The target, a phage associated protein: MFNQTQTVTYPATFLGAKKFKGEIDGSNIDTCSVLVATPLPAQSGNAVGFTAAQMKFGDSKNFSKLENLKYPCEVMVTVEMTSTGKGMVPSLIDFQVAEKPKG

The starting nanobody: EVQLVESGGGLVQPGGSLRLSCAASGFTFSDSYMSWVRQAPGKGLEWIGRIDPGGRTQYNPSLESLVTISRDNSKNTLYLQMNSLRAEDTATYYCARESTGPSESGELVFYWGQGTTVTVSS

The site is a set of mostly β-strand surfaces bordered by loops. The binder's CDR3 makes backbone hydrogen bonds from Gly106 and Leu108 to target Gln54, and from Phe110 to target Met88. In CDR1, Tyr33 rests against target Pro39 and Phe50, while Thr28 hydrogen-bonds to target Ala42. Framework residues cover the target's N-terminal stretch, where Arg50 of CDR2 bonds to the backbone of target Pro11. Numbering is sequential along each chain and follows no antibody scheme. All structures and outcomes here are computed predictions, untested by experiment.

We begin with tryptophan in place of Tyr33 and valine in place of Thr100, and the predicted consequence is stronger binding. The partners stay the same: target Pro39 and Phe50 for the ring, and target Thr38 for the valine. A broader ring and a methyl instead of a hydroxyl may both suit this fairly nonpolar patch, though their effects cannot be separated. This mutant becomes the baseline, the design that subsequent edits build on.

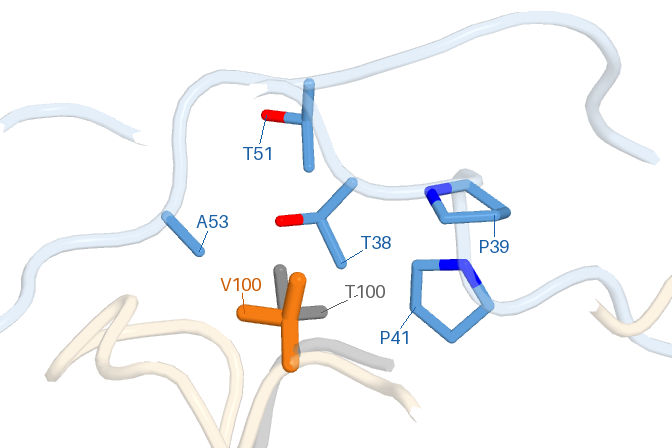
Valine (orange) in place of Thr100 (gray), with target Thr38, Pro39, Pro41, Thr51 and Ala53 in blue. These views use one predicted model apiece and draw its polar contacts as dashes; the discussion ignores those that don't recur across predictions.

If the binder takes on isoleucine in place of Trp33 and asparagine in place of Glu98, its engagement will likely be severely impaired. Isoleucine reaches target Pro39 but loses Phe50, and asparagine gives up the glutamate's glancing contact with target Ala37 and Thr38. Spanning the proline and phenylalanine probably takes an aromatic ring.

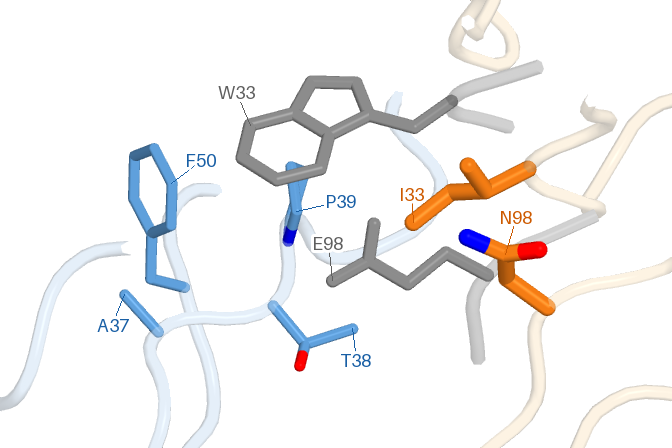
Isoleucine in place of Trp33 and asparagine in place of Glu98, with target Ala37, Thr38, Pro39 and Phe50.

Isoleucine in place of Val100, with glutamine in place of Gly106, leaves the modelled stability of the complex about unchanged. Isoleucine adds target Thr51 and Ala53 to the Thr38 contact, and glutamine keeps the backbone bond to target Gln54. The extra packing brings no evident net benefit, so the baseline stays.

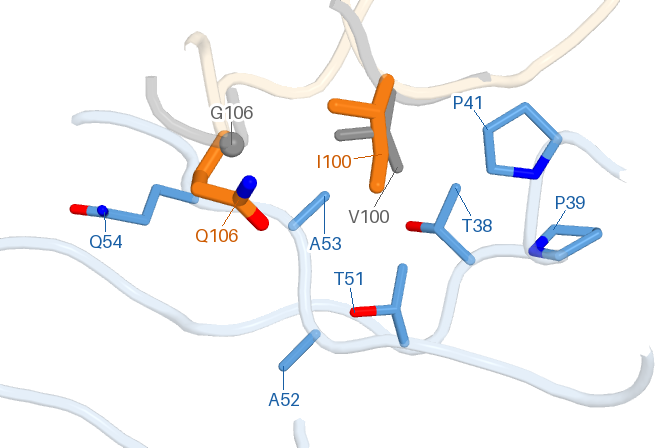
Isoleucine in place of Val100 and glutamine in place of Gly106, with target Thr38, Thr51, Ala53 and Gln54.

The expected consequence of aspartate in place of Gly101 and arginine in place of Glu107 is strengthened binding. Arginine lies against target Val89, as the glutamate did. Aspartate grazes target Lys86, where glycine had no lasting partner, and binder Val100 gains target Ala53. An acid near that lysine may help electrostatically, but these small shifts do not identify a cause. Both edits are carried forward.

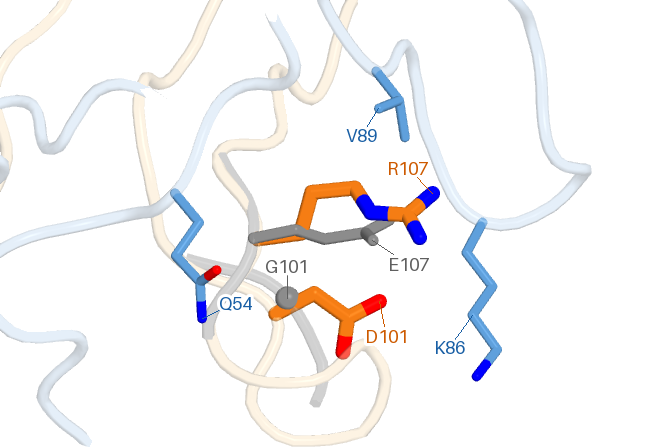
Arginine in place of Glu107 and aspartate in place of Gly101, with target Gln54, Lys86 and Val89.

With glycine in place of Arg50 and glutamate in place of Val100, engagement will likely be impaired. The hydrogen bond to target Pro11 disappears, and of the valine's target partners, Thr38, Thr51 and Ala53, glutamate retains only Thr51. Either the missing bond or a charge among those methyl groups could account for the decline.

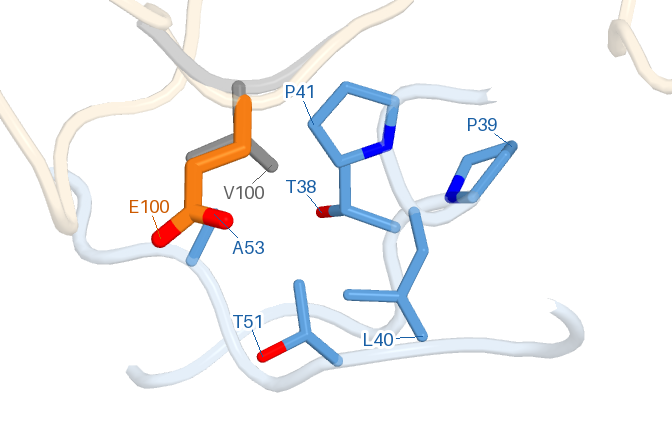
Glutamate in place of Val100, with target Thr38, Pro41, Thr51 and Ala53.

Tyrosine in place of Trp33, aspartate in place of Gly106 and glutamate in place of Arg107 together destabilize the predicted complex. All three positions keep their partners, and binder Asp101 even gains a salt bridge to target Lys86, so the contacts do not explain the result. Two of these edits do, however, undo parts of earlier gains.

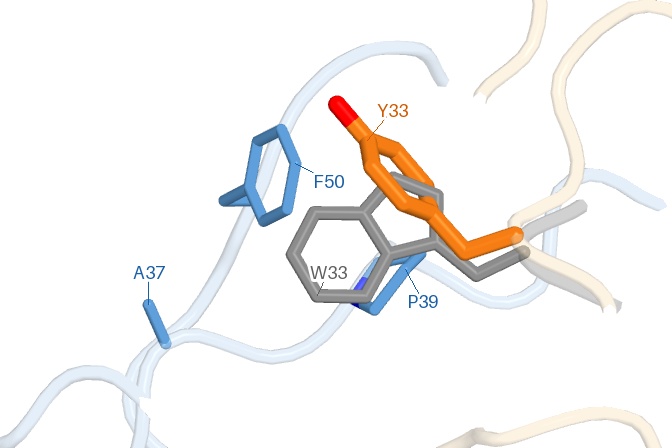
Tyrosine in place of Trp33, with target Ala37, Pro39 and Phe50.

For tyrosine in place of Ser99 and isoleucine in place of Val109, the computed consequence is much weaker binding. Serine only skims target Thr38 and Pro41, and tyrosine skims Pro41 alone. Isoleucine still meets target Gly87, but neighbouring binder Phe110 loses target Tyr10, which suggests that the added bulk disturbs how CDR3 sits.

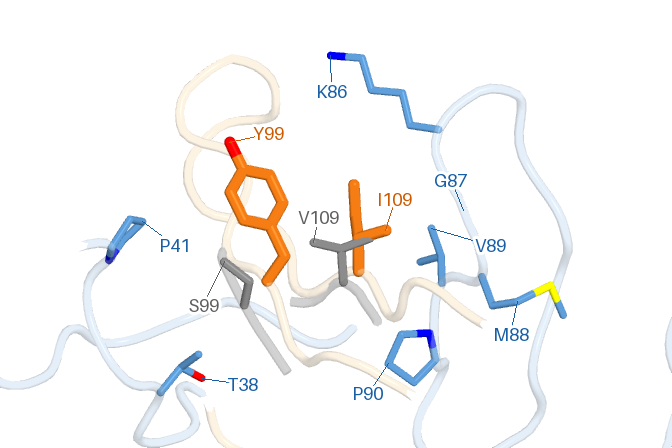
Isoleucine in place of Val109 and tyrosine in place of Ser99, with target Thr38, Pro41, Gly87 and Val89.

If the binder carries tyrosine in place of Gly26, tyrosine in place of Ser99 and alanine in place of Gly106, its engagement is expected to suffer. Neither tyrosine finds a stable partner, so the faint contacts of Gly26 with target Gln43 and of Ser99 with target Thr38 and Pro41 are gone. Alanine preserves the backbone bond to target Gln54. The rings seem to add volume without adding interface.

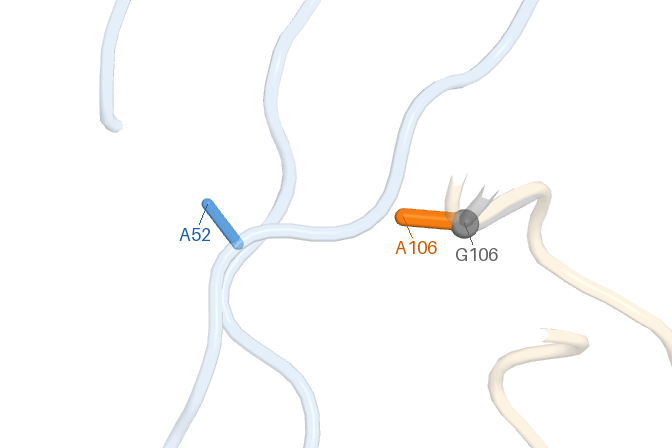
Alanine in place of Gly106, beside target Ala52.

The modelled outcome of tyrosine in place of Trp33 and serine in place of Arg107 is a less stable complex. Tyrosine keeps target Pro39 and Phe50, whereas serine leaves target Val89 and merely brushes Ala53 and Gln54. Binder Leu108 picks up target Val36 and Met55 without rescuing the mutant. Trp33 and Arg107 are again removed together, so either could be the one that matters.

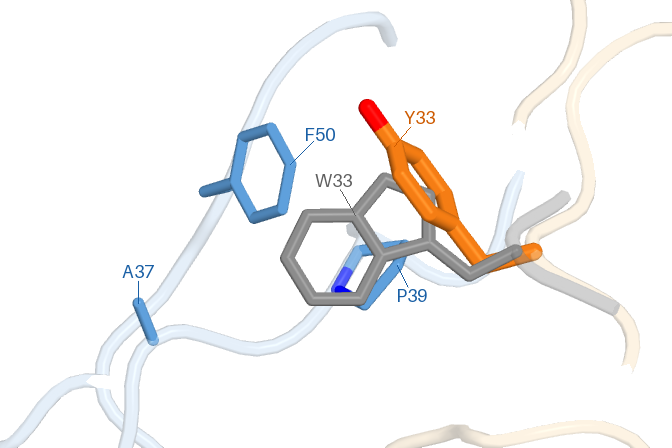
Tyrosine in place of Trp33, beside target Ala37, Pro39 and Phe50.

Leucine in place of Arg50 with aspartate in place of Glu98 is predicted to weaken binding greatly. In the baseline, the arginine bonds to target Pro11 and the glutamate only grazes target Thr38. The mutant cannot be placed reliably on the target, so there are no new contacts to interpret.

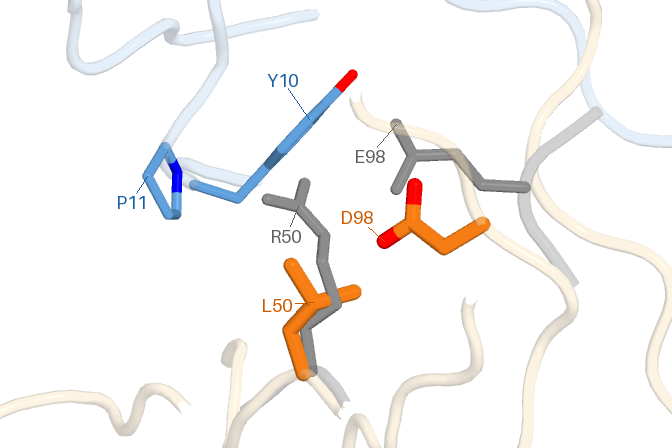
Leucine in place of Arg50 and aspartate in place of Glu98, laid onto the baseline's pose, with target Tyr10 and Pro11.

Given arginine in place of Ser99, serine in place of Arg107 and valine in place of Phe110, engagement will likely be badly impaired. Valine keeps target Met81, Pro90 and the Met88 backbone bond, but falls short of Tyr10. The new serine loses target Val89, and the new arginine hardly reaches target Thr38. Losing the contact between aromatic rings is one plausible contributor, and fresh packing by binder Tyr94 and Trp112 does not compensate.

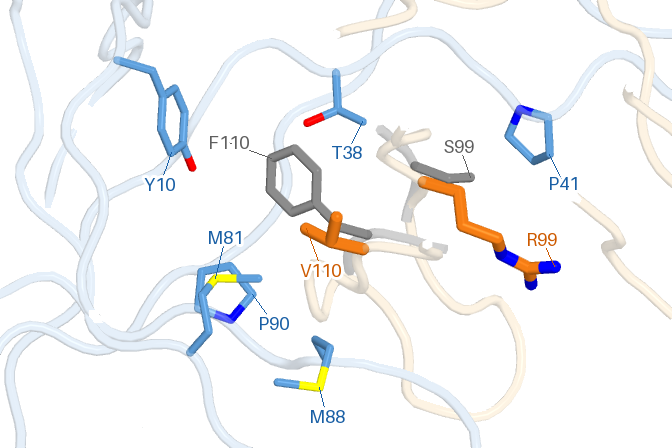
Valine in place of Phe110 and arginine in place of Ser99, with target Tyr10, Thr38, Met81, Met88 and Pro90.

Asparagine in place of Ser99 and tryptophan in place of Tyr111 strongly destabilize the computed complex. Tryptophan keeps target Lys86 and adds Gly87, while asparagine loses only the serine's marginal contacts. That hardly explains so large a drop. Perhaps a small residue at 99 helps shape CDR3, since every mutant replacing it has fared worse, though always alongside other edits.

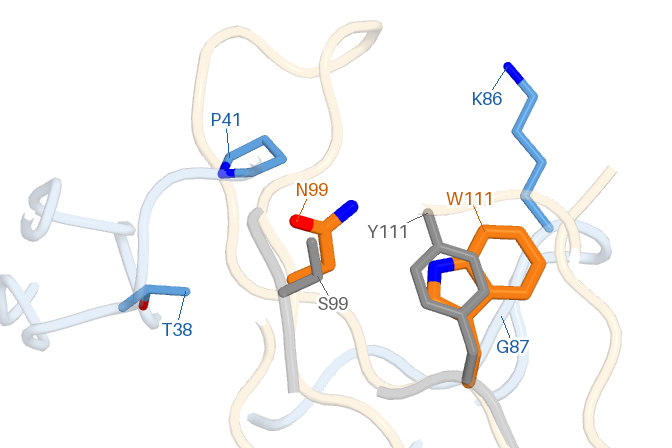
Tryptophan in place of Tyr111 and asparagine in place of Ser99, with target Thr38, Pro41, Lys86 and Gly87.

The predicted consequence of aspartate in place of Gly54 and leucine in place of Pro102 is stronger binding. Binder position 54 has no lasting target contact either way, but leucine settles against target Pro41, where the proline had no partner. Binder Val100 trades target Thr38 for Pro41, Trp33 gains target Ala37, and Leu108 gains target Val36. New hydrophobic packing is the most visible explanation, and removing the proline may also let the loop adjust. Both edits join the baseline.

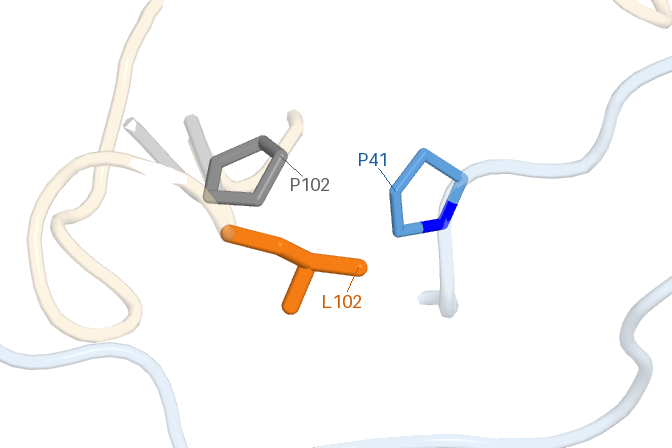
Leucine in place of Pro102, with target Pro41.

If the binder takes on isoleucine in place of Arg107 and leucine in place of Phe110, its engagement is expected to fall sharply. Leucine, like valine before it, holds target Met81 and Pro90 but misses Tyr10, and isoleucine only skims target Gln54 and Val89. Farther away, binder Thr28 loses its backbone pairing with target Ala42, and Leu108 loses target Val36. Hydrophobicity alone seems insufficient at 110.

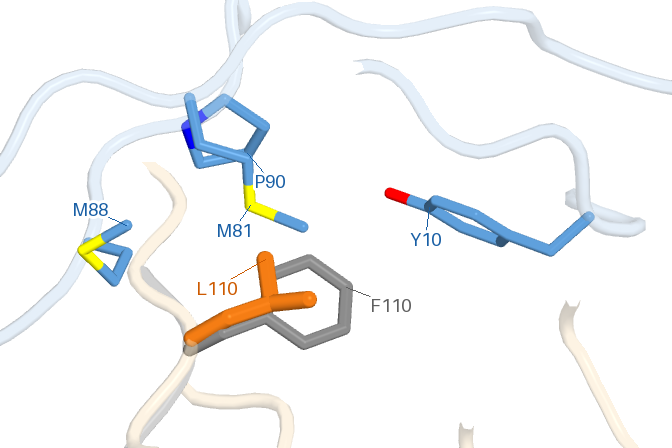
Leucine in place of Phe110, with target Tyr10, Met81, Met88 and Pro90.

Glutamine in place of Phe27 with tryptophan in place of Val109 destabilizes the modelled complex. Tryptophan extends beyond target Gly87 to Thr84 and Val89, but glutamine loses the phenylalanine's light contact with target Ala42 and Gln43. Binder Thr28 also loses its packing and backbone pairing with target Ala42, although binder Asp31 moves against that residue. Phe27 may support the shape of CDR1, and disturbing it could outweigh the added CDR3 contact.

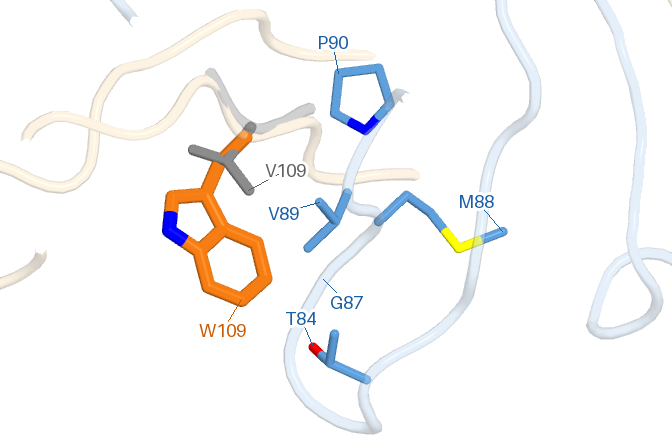
Tryptophan in place of Val109, with target Thr84, Gly87 and Val89.

With serine in place of Asp31, valine in place of Thr57 and aspartate in place of Gly106, the computed consequence is strengthened binding. Little changes locally: serine still grazes target Pro39 and Ala42, position 57 stays off the interface, and aspartate keeps the backbone bond to target Gln54. The benefit may be indirect, as binder Thr28 gains hydrogen bonds to the backbone of target Ser44 and Gly45, and binder Val100 regains target Thr38. Asp106 also appeared in a poorer mutant, so it cannot be credited alone. All three edits are kept.

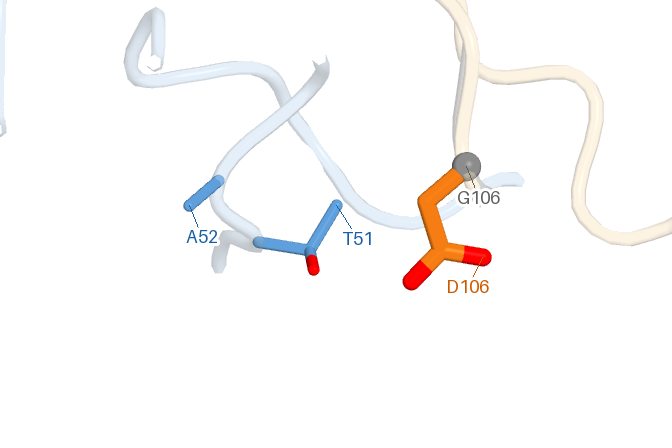
Aspartate in place of Gly106, with target Thr51 and Ala52.

If aspartate stands in place of Leu108 and leucine in place of Phe110, engagement will likely be severely impaired. The baseline's Leu108 nestles among target Thr38, Ala53, Met55 and Pro90, and Phe110 among target Tyr10, Met81 and Pro90. No trustworthy arrangement emerges for the mutant, but burying a carboxylate there while removing the neighbouring ring is presumably costly.

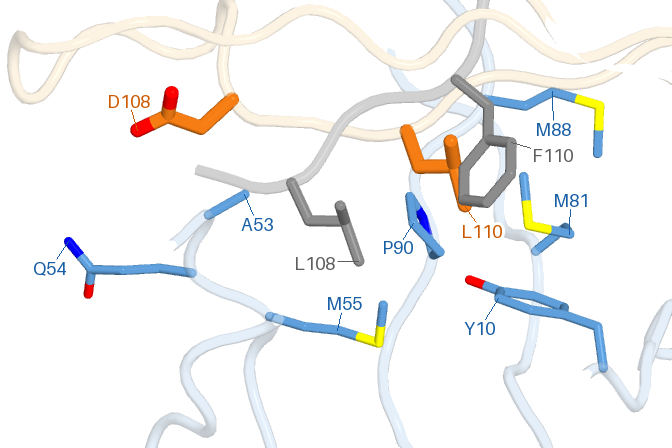
Aspartate in place of Leu108 and leucine in place of Phe110, with target Tyr10, Ala53, Met55, Met81 and Pro90.

The best design overall carries Ser31, Trp33, Asp54, Val57, Val100, Asp101, Leu102, Asp106 and Arg107, and is predicted to bind far better than the start, with a confidently modelled interface.

Its sequence: EVQLVESGGGLVQPGGSLRLSCAASGFTFSSSWMSWVRQAPGKGLEWIGRIDPDGRVQYNPSLESLVTISRDNSKNTLYLQMNSLRAEDTATYYCARESVDLSESDRLVFYWGQGTTVTVSS

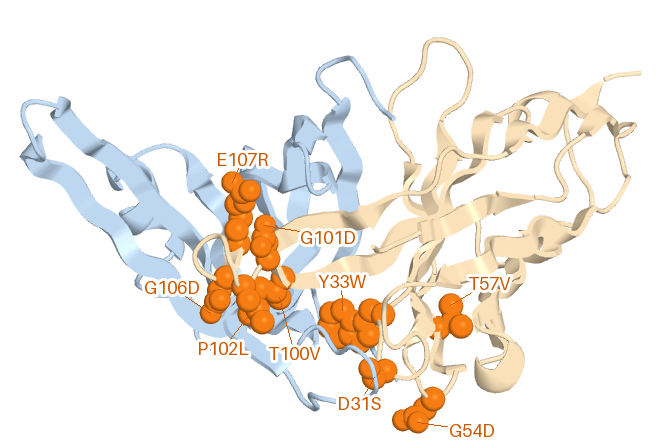
The final complex, with the target pale blue, the binder pale orange and the side chains that differ from the start as orange spheres.

The predictions favor a binder whose CDR3 pairs its backbone with target Gln54 and Met88, sets Leu108 into the nonpolar patch by target Met55 and Pro90, and keeps Phe110 to reach target Tyr10. Around target Pro39, Pro41 and Phe50, they favor a large aromatic at binder position 33 and aliphatic side chains at 100 and 102. The best design also has Arg107 over target Val89, Thr28 bonded to the target's Ala42 loop, Arg50 bonded to target Pro11, and the unedited framework residues Leu45, Trp47, Tyr94 and Trp112 against the target's N-terminal stretch. Binder position 106 keeps its backbone bond with every side chain tried.

They disfavor larger residues at binder position 99, acids at 100 or 108, aliphatic replacements for the rings at 33 and 110, and the loss of Phe27, Arg50 or Glu98. Extra bulk at 109 or 111 shows no benefit, even where it adds contacts. Because every mutant combines edits, each of these preferences remains an inference, best supported where it recurs, as at Ser99 and Phe110.